The target is methyltransferase type 11 from the Patescibacteria group, and the sequence used here may be one domain of it.

Target sequence: MTPLKPTMDRLIGNDYWRSVMYSRIGLNHELKSIKGEGVEFGGSNGIIQNMLPLIKWGVRLYPQYDITRESSFERNWDVIIADQVLEHTAQPWDAIRLIGEHTKRMAIITVPFLIGIHPSPHDYWRMTPRIINDLTKPYFAHRDIQSWGNAKVNYWHAVYNRTSTLLANIPEPELEAELNNNDPKKPFVIWAVLTK

Starting binder, a 77-residue minibinder: MLAEFESGELALDYLRSFIEAVRRVRDAGSFRGVDPDLLVFVYFLDVRRRFEANAPPDEREDLRARADELYEEFLRS

Backbone model:
């Protein structure tokens, strides 16, 4: 019988909060049907891009492309992705405006909240769901803003500097409950799927 | 967080499509801090829970078995 839970060796060095976030983004029913062209600002692991199979993707990297500068938005795209990027900009409100002005269909944004300050090369902001909603409201009629986190995962992150240690220590019958243990007052990570 | 699946077949189609997307990323060698098995596992659990909650009782066991088979195929691949 194939094991349902990855072994401890495979969990070390990986952050299961990303697996939770990406899988929850992937349950959005619109992703599979959106056609056209898209761009991702920042480094890409390809996970979100591959959830939109009918989009032709480009990638734009700092410093050649600064998501806070109008010169980095010389065209419009059907879809724009900013995955763990905005917290690294000094003026994320400018980035959100430019995303809103240059997105024809959908934007996907993810940001940390109770994740500790991390190098890359600066970490400026922890934006709440409320400020994400308020800043995106002028540009997107539908704003699906969600989060995942709880006291347990936040404690394990603070002590061990990774959430995978918690997951490795949960008995398999309890794992599904922990993955669904969400406290909106204690977000570890926040994401938004925003549509025009 | 997510739209309800209208049918068990739609839910299985979503699971199949997600597995294929993860497989493409894995084959391209693009993983950065994300375990593809864990990513599919979380998605599989979410999909299975949703169609068990919403599927007619007489369809649940078949849908569960088919979802389990898709996940096990992924692990073997």
């Amino acid at each position: 019988m194939t094991p349902l839970k990855p072994t401890m060796d495979r969990l070390i060095g990986n952050d299961y909060w990303r697996s939770v976030m990406y899988s929850r983004i992937g349950l959005n029913h619109e992703l599979k049907s959106i056609k056209g062209e898209g761009v991702e600002f920042g480094g890409s692991n390809g996970i979100i891009q591959n959830m939109l199979p009918l989009i032709k993707w480009g990638v734009r990297l700092y410093p050649q492309y600064d998501i806070t500068r109008e010169s980095s938005f010389e065209r419009n795209w059907d879809v724009i992705i900013a995955d763990q990027v905005l917290e690294h900009t000094a003026q994320p409100w400018d980035a959100i405006r430019l995303i809103g002005e240059h997105t024809k269909r959908m934007a996907i944004i993810t940001v940390p909240f109770l994740i500790g300050i991390h190098p890359s090369p600066h970490d400026y902001w922890r934006m709440t769901p409320r400020i994400i909603n308020d800043l995106t409201k002028p540009y997107f009629a539908h704003r699906d803003i969600q989060s995942w986190g709880n006291a347990k995962v936040n404690y394990w992150h603070a002590v061990y500097n990774r959430t995978s240690t918690l997951l490795a220590n949960i008995p398999e019958p309890e794992l599904e409950a922990e993955l669904n243990n969400n406290d909106p007052k204690k977000p570890f990570v926040i994401w938004a799927v925003l549509t025009k | 967080m997510l739209a309800e699946f209208e049918s068990g077949e739609l839910a299985l189609d979503y699971l199949r499509s997600f597995i294929e997307a993860v497989r493409r990323v894995r084959d391209a060698g693009s993983f950065r801090g994300v375990d593809p098995d864990l990513l599919v596992f979380v998605y599989f659990l979410d999909v299975r829970r949703r169609f068990e909650a919403n599927a007619p009782p007489d369809e649940r066991e078949d849908l569960r078995a088919r979802a389990d088979e898709l996940y096990e195929e992924f692990l073997r691949s």

Every structure here is a computer model, and every outcome is a prediction scored from such models; nothing was measured.

The first mutant carries L2→Q, in the binder's N-terminal loop. It ranks level with the starting design, which remains the current lead. L2 rests against target L27, while Q2 makes only slight contact with target L27 and H29. The leucine had a single partner here, so exchanging it for a polar side chain probably costs little.

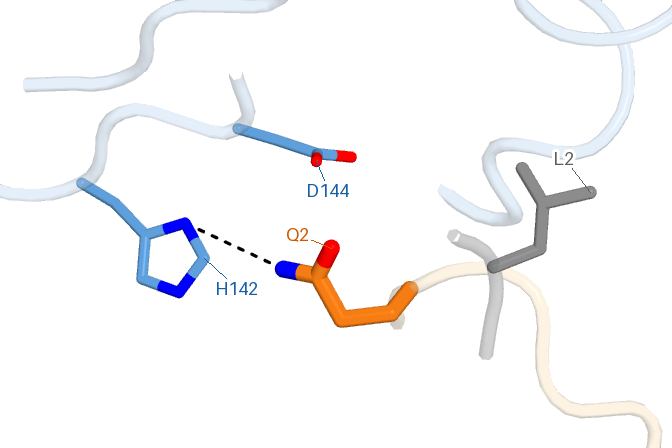
Close-up of L2→Q, with the old side chain in gray, the new one in orange and target residues H142 and D144 in blue. Only one of the repeated predictions is pictured each time, with dashes for its possible hydrogen bonds; the text goes by what most predictions agree on, which may be fewer bonds.

Next comes A21→L, on the binder's first helix. This mutant is much less likely to bind, by the model, and the current lead is unchanged. A21 sits against target N50, and with leucine in its place the model no longer settles on a reliable placement, so no new contacts can be read. A likely reason is size: the bulkier side chain may not fit where alanine does.

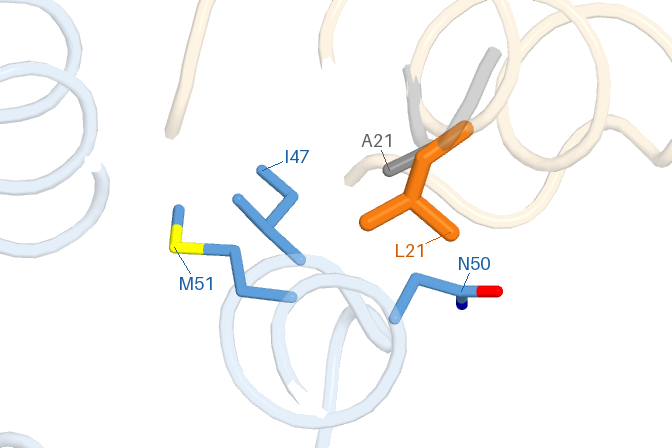
Close-up of A21→L beside target residues I47, N50 and M51.

The third mutant combines L2→Y in the loop, F18→D on helix 1 and D37→N on helix 2. It ranks much worse, and the starting design stays in front. In the lead, F18 lies against target S23, G26 and M51, and D37 forms a salt bridge with target R10. The modelled placement of the mutant is unreliable. Aspartate gives up the aromatic surface of F18 and asparagine gives up the charge of D37, and either could contribute; the trial does not separate them.

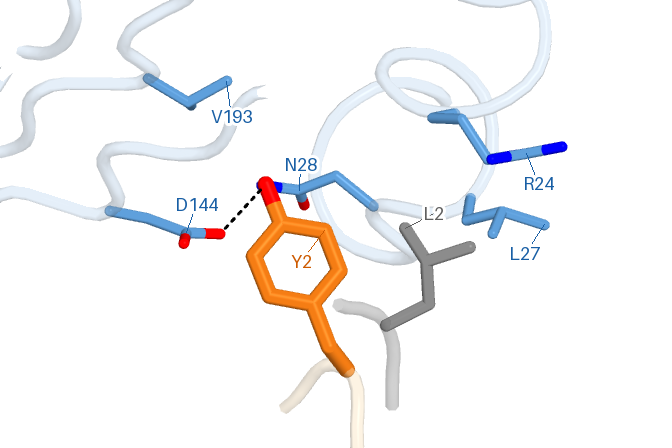
Close-up of L2→Y, with target residues R24, L27, N28, D144 and V193.

L2→F/A21→K/Y43→W changes the loop, helix 1 and helix 2 together. The mutant is predicted to weaken binding, and it is not carried forward. Y43 of the lead touches target S23, G26 and L27, and its side chain hydrogen-bonds to the backbone of G26. In the mutant the whole binder sits differently: W43 meets target L167 and A168, K21 hydrogen-bonds to the backbone of target A168 and I170 and touches E172 and L175, and F2 has no lasting contact. Because the pose itself has changed, the drop cannot be assigned to any one edit.

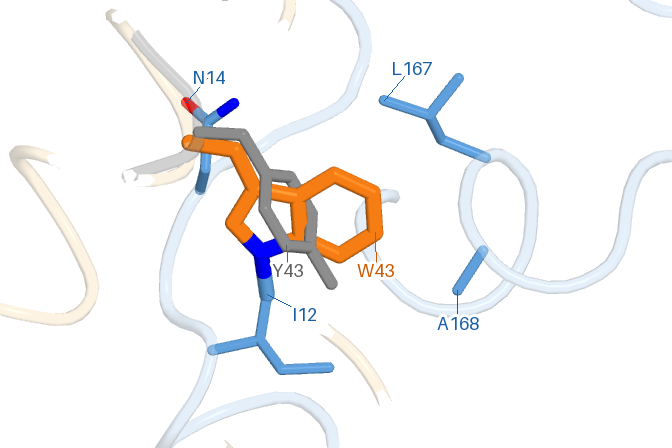
Close-up of Y43→W, with target residues I12, N14, L167 and A168.

The double mutant V42→N/Y43→H alters two neighbors on helix 2. It ranks much worse, leaving the starting design as the current lead. V42 lies against target S23 and L179, next to the Y43 contacts already described, and the model finds no dependable arrangement once both are replaced. Asparagine puts a polar group where a nonpolar one met L179, which may hurt, but the share of each edit is unknown.

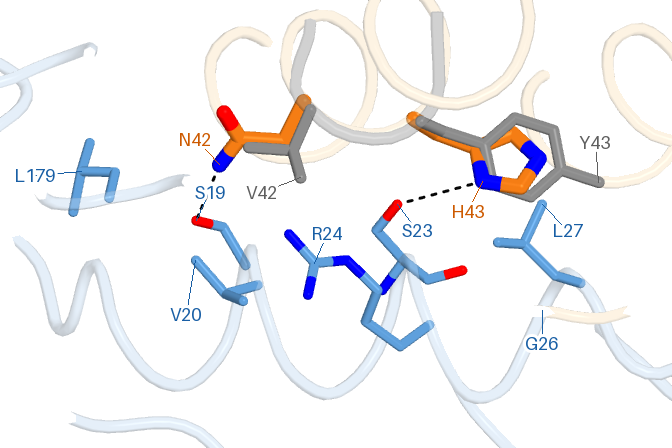
Close-up of V42→N and Y43→H, with target residues S19, V20, S23, R24, G26, L27 and L179.

L2→Q/V25→A/R49→I touches the loop, helix 1 and helix 2. This mutant is more likely to bind, by the model, and becomes the current lead. V25 contacts target I47 and N50, and A25 keeps only I47. R49 hydrogen-bonds to target N180, whereas I49 lies against E176 and N180. Q2 makes only a faint contact with target Q146. Elsewhere, binder S30 gains a hydrogen bond from its side chain to the backbone of target N45, while Y14 loses one to the backbone of H29. L2→Q alone made no difference earlier, so it does not explain the gain by itself; V25→A, R49→I and the combination remain unseparated.

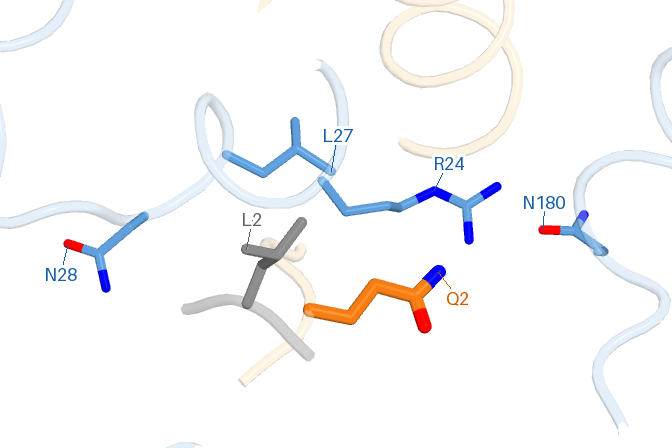
Close-up of L2→Q, with target residues R24, L27, N28 and N180.

On this new lead, Y43→L is tried alone on helix 2. It is predicted to weaken binding greatly, and the lead stands. Y43 still touches target S23, G26 and L27 and bonds through its side chain to the backbone of G26, but the leucine version has no trustworthy pose. Leucine is nonpolar and has no hydroxyl to make that hydrogen bond, which may be part of the cost.

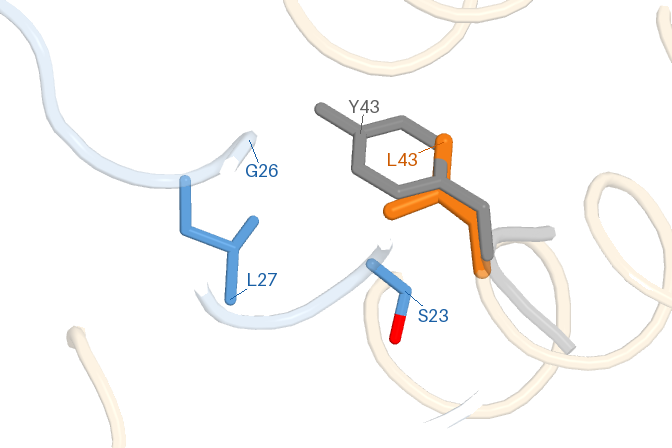
Close-up of Y43→L, with target residues S23, G26 and L27.

R48→W, also on helix 2, is the next single edit. The mutant ranks much worse and is set aside. R48 forms a salt bridge with target E176, and after the change the model cannot place the binder with any confidence. Tryptophan carries no charge to pair with the glutamate, and the loss of that attraction is the plainest explanation.

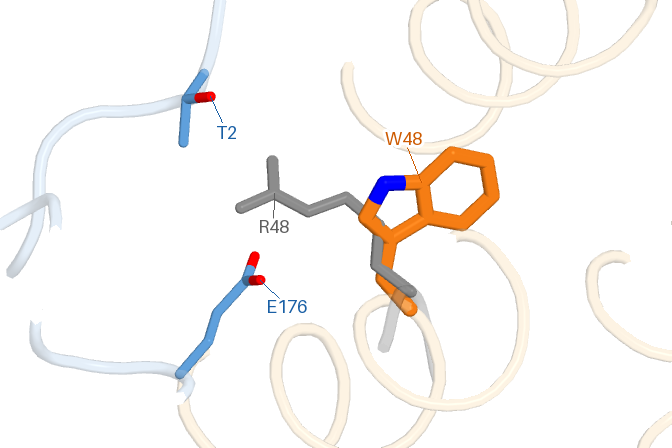
Close-up of R48→W, with target residues T2 and E176.

A3→P/D35→E/L45→F spans the N-terminal loop, a second loop and helix 2. It is much less likely to bind, by the model, so the lead is kept. Here the new contacts are readable. P3 rests on target L27 and H29, which A3 only grazed. E35 still touches target R10 and N14 but loses the salt bridge to R10 and the backbone hydrogen bond to N14 that D35 made. F45 stays against E172, E176 and L179 but leaves L175. Contacts from A25 to I47, V34 to Y22 and L38 to L167 also vanish. These losses point the right way, yet they do not clearly account for so large a drop, nor do they single out an edit.

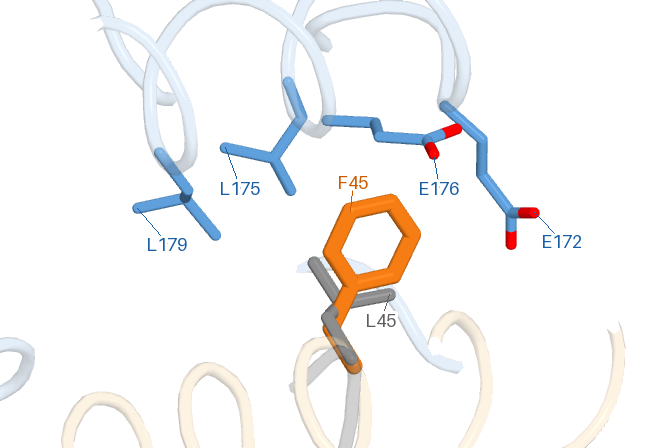
Close-up of L45→F, with target residues E172, L175, E176 and L179.

L38→K is a single edit on helix 2. It ranks much worse, and the lead is unchanged. L38 sits against target P6, L11, S19 and L167, a mostly nonpolar set of neighbors. No reliable pose emerges with lysine, probably because a charged side chain is poorly suited to those surroundings.

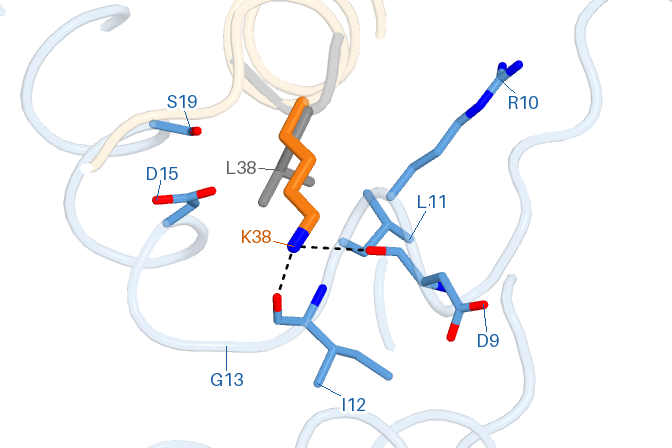
Close-up of L38→K, with target residues D9, R10, L11, I12, G13, D15 and S19.

F5→G/F18→E pairs an edit in the N-terminal loop with one on helix 1. The mutant is predicted to weaken binding greatly and is not carried forward. F5 makes only passing contact with target L27, whereas F18 lies against Y22, S23, G26 and M51. The modelled pose is not dependable. Replacing an aromatic ring with a negative charge at position 18 is a plausible cause, though F5→G was not tested apart from it.

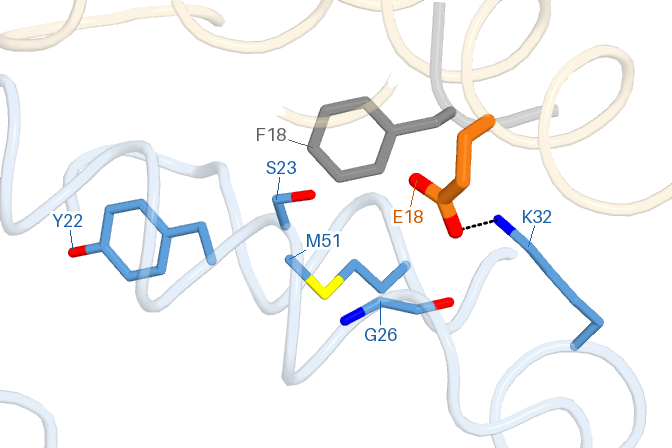
Close-up of F18→E, with target residues Y22, S23, G26, K32 and M51.

F18→K/L38→I/R50→H changes helix 1 once and helix 2 twice. This mutant, too, ranks much worse than the current lead, which remains in place. F18 and L38 hold the contacts just described, and R50 touches target L27 while sitting near the like-charged R24. The model offers no firm placement for the triple mutant. Lysine at 18 loses the aromatic surface, as the acidic residues did, but the isoleucine and histidine cannot be judged separately.

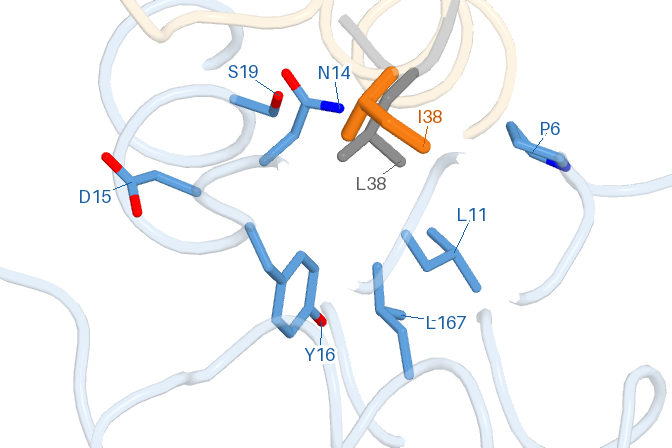
Close-up of L38→I, with target residues P6, L11, N14, D15, Y16, S19 and L167.

R50→A then tests the same helix 2 position by itself. The mutant is less likely to bind, by the model, and the lead holds. A50 makes no lasting contact, so the touch on target L27 is gone, and the salt bridge from binder R48 to target E176 disappears as well. Removing R50 also removes a positive charge near target R24, but that relief evidently does not make up the difference. The short alanine probably cannot reach what the arginine reached.

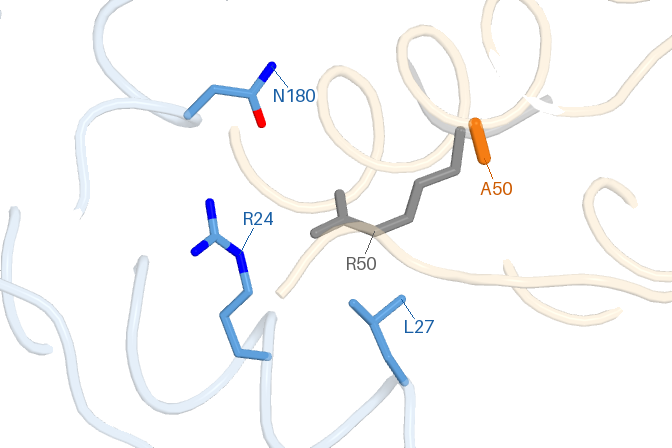
Close-up of R50→A, with target residues R24, L27 and N180.

M1→H/L38→M/D46→L joins an edit at the N-terminus to two on helix 2. It ranks much worse, and the lead is retained. M1 only brushes target N28 and D144. D46 does more, with a salt bridge to target R24 and a hydrogen bond to S23, and L38 keeps its nonpolar neighbors. The new contacts are unresolved. Leucine at 46 cannot form the salt bridge, which may matter most, but the three edits were made together.

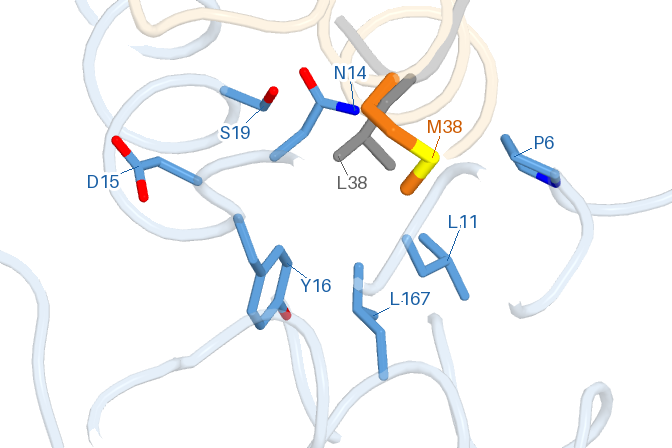
Close-up of L38→M, with target residues P6, L11, N14, D15, Y16, S19 and L167.

F31→L/Y71→L changes a loop residue and one on helix 3. This mutant is predicted to strengthen binding and becomes the current lead. L31 keeps the contact with target I47 that F31 had, while L71 moves from target P3 to L4. Binder L75 now touches L4 as well, and Q2 gains a hydrogen bond to target Q146. Smaller nonpolar side chains appear to serve at both positions, although the gain cannot be divided between them.

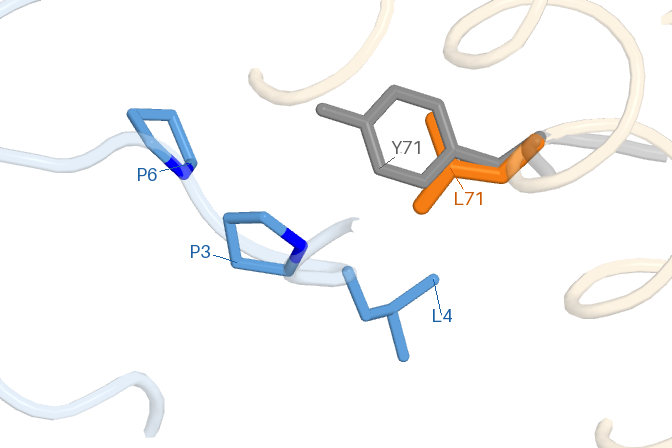
Close-up of Y71→L, with target residues P3, L4 and P6.

G33→Y, in the loop before helix 2, is made on that lead. It ranks level with it, so the lead is not replaced. G33 hardly contacts target N14, D15 and R18, and Y33 settles against R18. In exchange, the backbone hydrogen bond from D35 to target N14 and the contact between L75 and L4 are lost. The gain and the losses may roughly cancel.

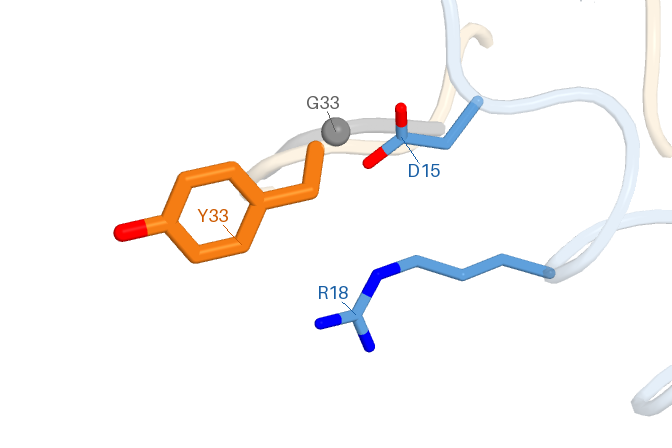
Close-up of G33→Y, with target residues D15 and R18.

V34→L/Y43→A pairs a loop edit with one on helix 2. The mutant shows no clear change in predicted binding, and the lead stays. V34 touches target R18 and Y22; L34 meets D15, R18 and N45. A43 keeps only a slight contact with S23, giving up the tyrosine's hydrogen bond and its contacts with G26 and L27. Binder Y14 takes over part of this, touching G26 and L27 and hydrogen-bonding to the backbone of S23, which may offset the loss. Y43→L fared far worse alone on an earlier lead, so a missing hydroxyl cannot be the whole story there.

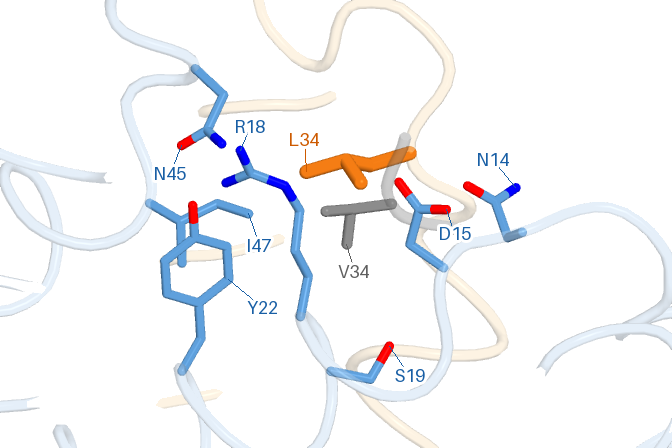
Close-up of V34→L, with target residues N14, D15, R18, S19, Y22, N45 and I47.

F44→K is a single edit on helix 2. It ranks better and becomes the current lead. F44 has no lasting contact with the target, while K44 forms a salt bridge with target E172. Opposite charges now meet where the phenylalanine contributed little, the likeliest source of the gain. Q2 also hydrogen-bonds to the backbone of target R24, though Y14 loses its contact with H29 and D37 its contact with R10.

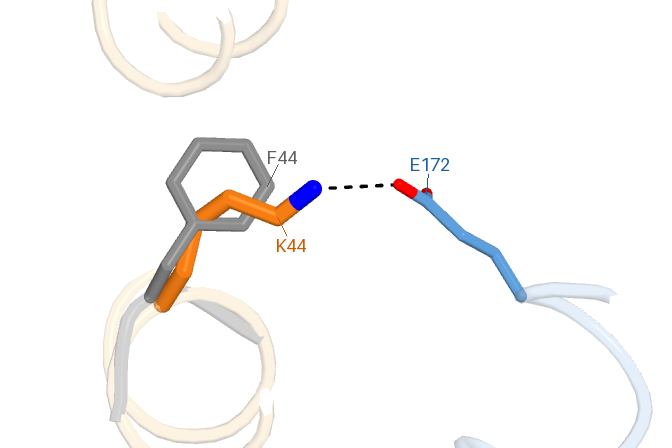
Close-up of F44→K, with target residue E172.

The F44→K mutant is the best design overall, and it ranks far better than the starting binder. It carries L2→Q, V25→A, F31→L, F44→K, R49→I and Y71→L.

Final binder: MQAEFESGELALDYLRSFIEAVRRARDAGSLRGVDPDLLVFVYKLDVRIRFEANAPPDEREDLRARADELLEEFLRS

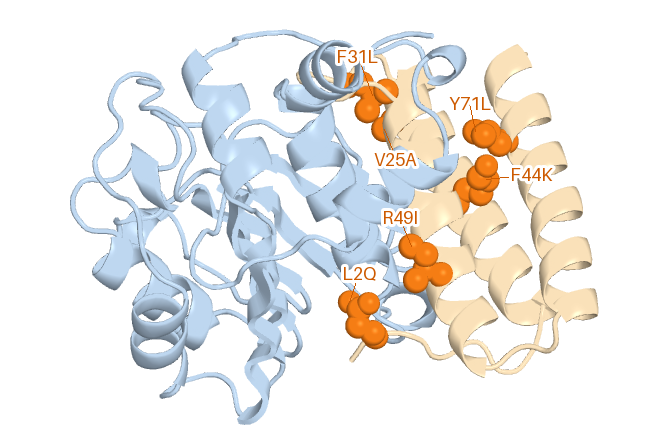
The whole final complex, with the target in pale blue, the binder in pale orange and the side chains that differ from the start as orange spheres.

What the predictions favor is a binder whose second helix carries most of the interface. Its nonpolar residues L38, L39, F41, V42 and L45 cover target residues from S19 and I47 to L175 and L179. Lysine at 38 is the clearest thing to avoid there; isoleucine and methionine failed only alongside other edits. On the same helix, positive side chains suit the acidic patch at target E172 and E176: K44 and R48 both form salt bridges there, and tryptophan at 48 is strongly disfavored. D46 pairs with target R24, and R50 is worth keeping for its reach to L27.

Tyrosine at 43 suits target S23, G26 and L27. Leucine there is costly, but alanine held level beside V34→L, so the requirement is not absolute. On helix 1, an aromatic residue at 18 is favored, since every charged replacement did badly, though always in company. Position 21 favors a small residue, as leucine alone was costly. Positions 2 and 33 are more forgiving: L2→Q and G33→Y each left the prediction level. Small or mid-sized nonpolar residues at 25, 31, 49 and 71 belong to improved designs, but their separate contributions remain unknown.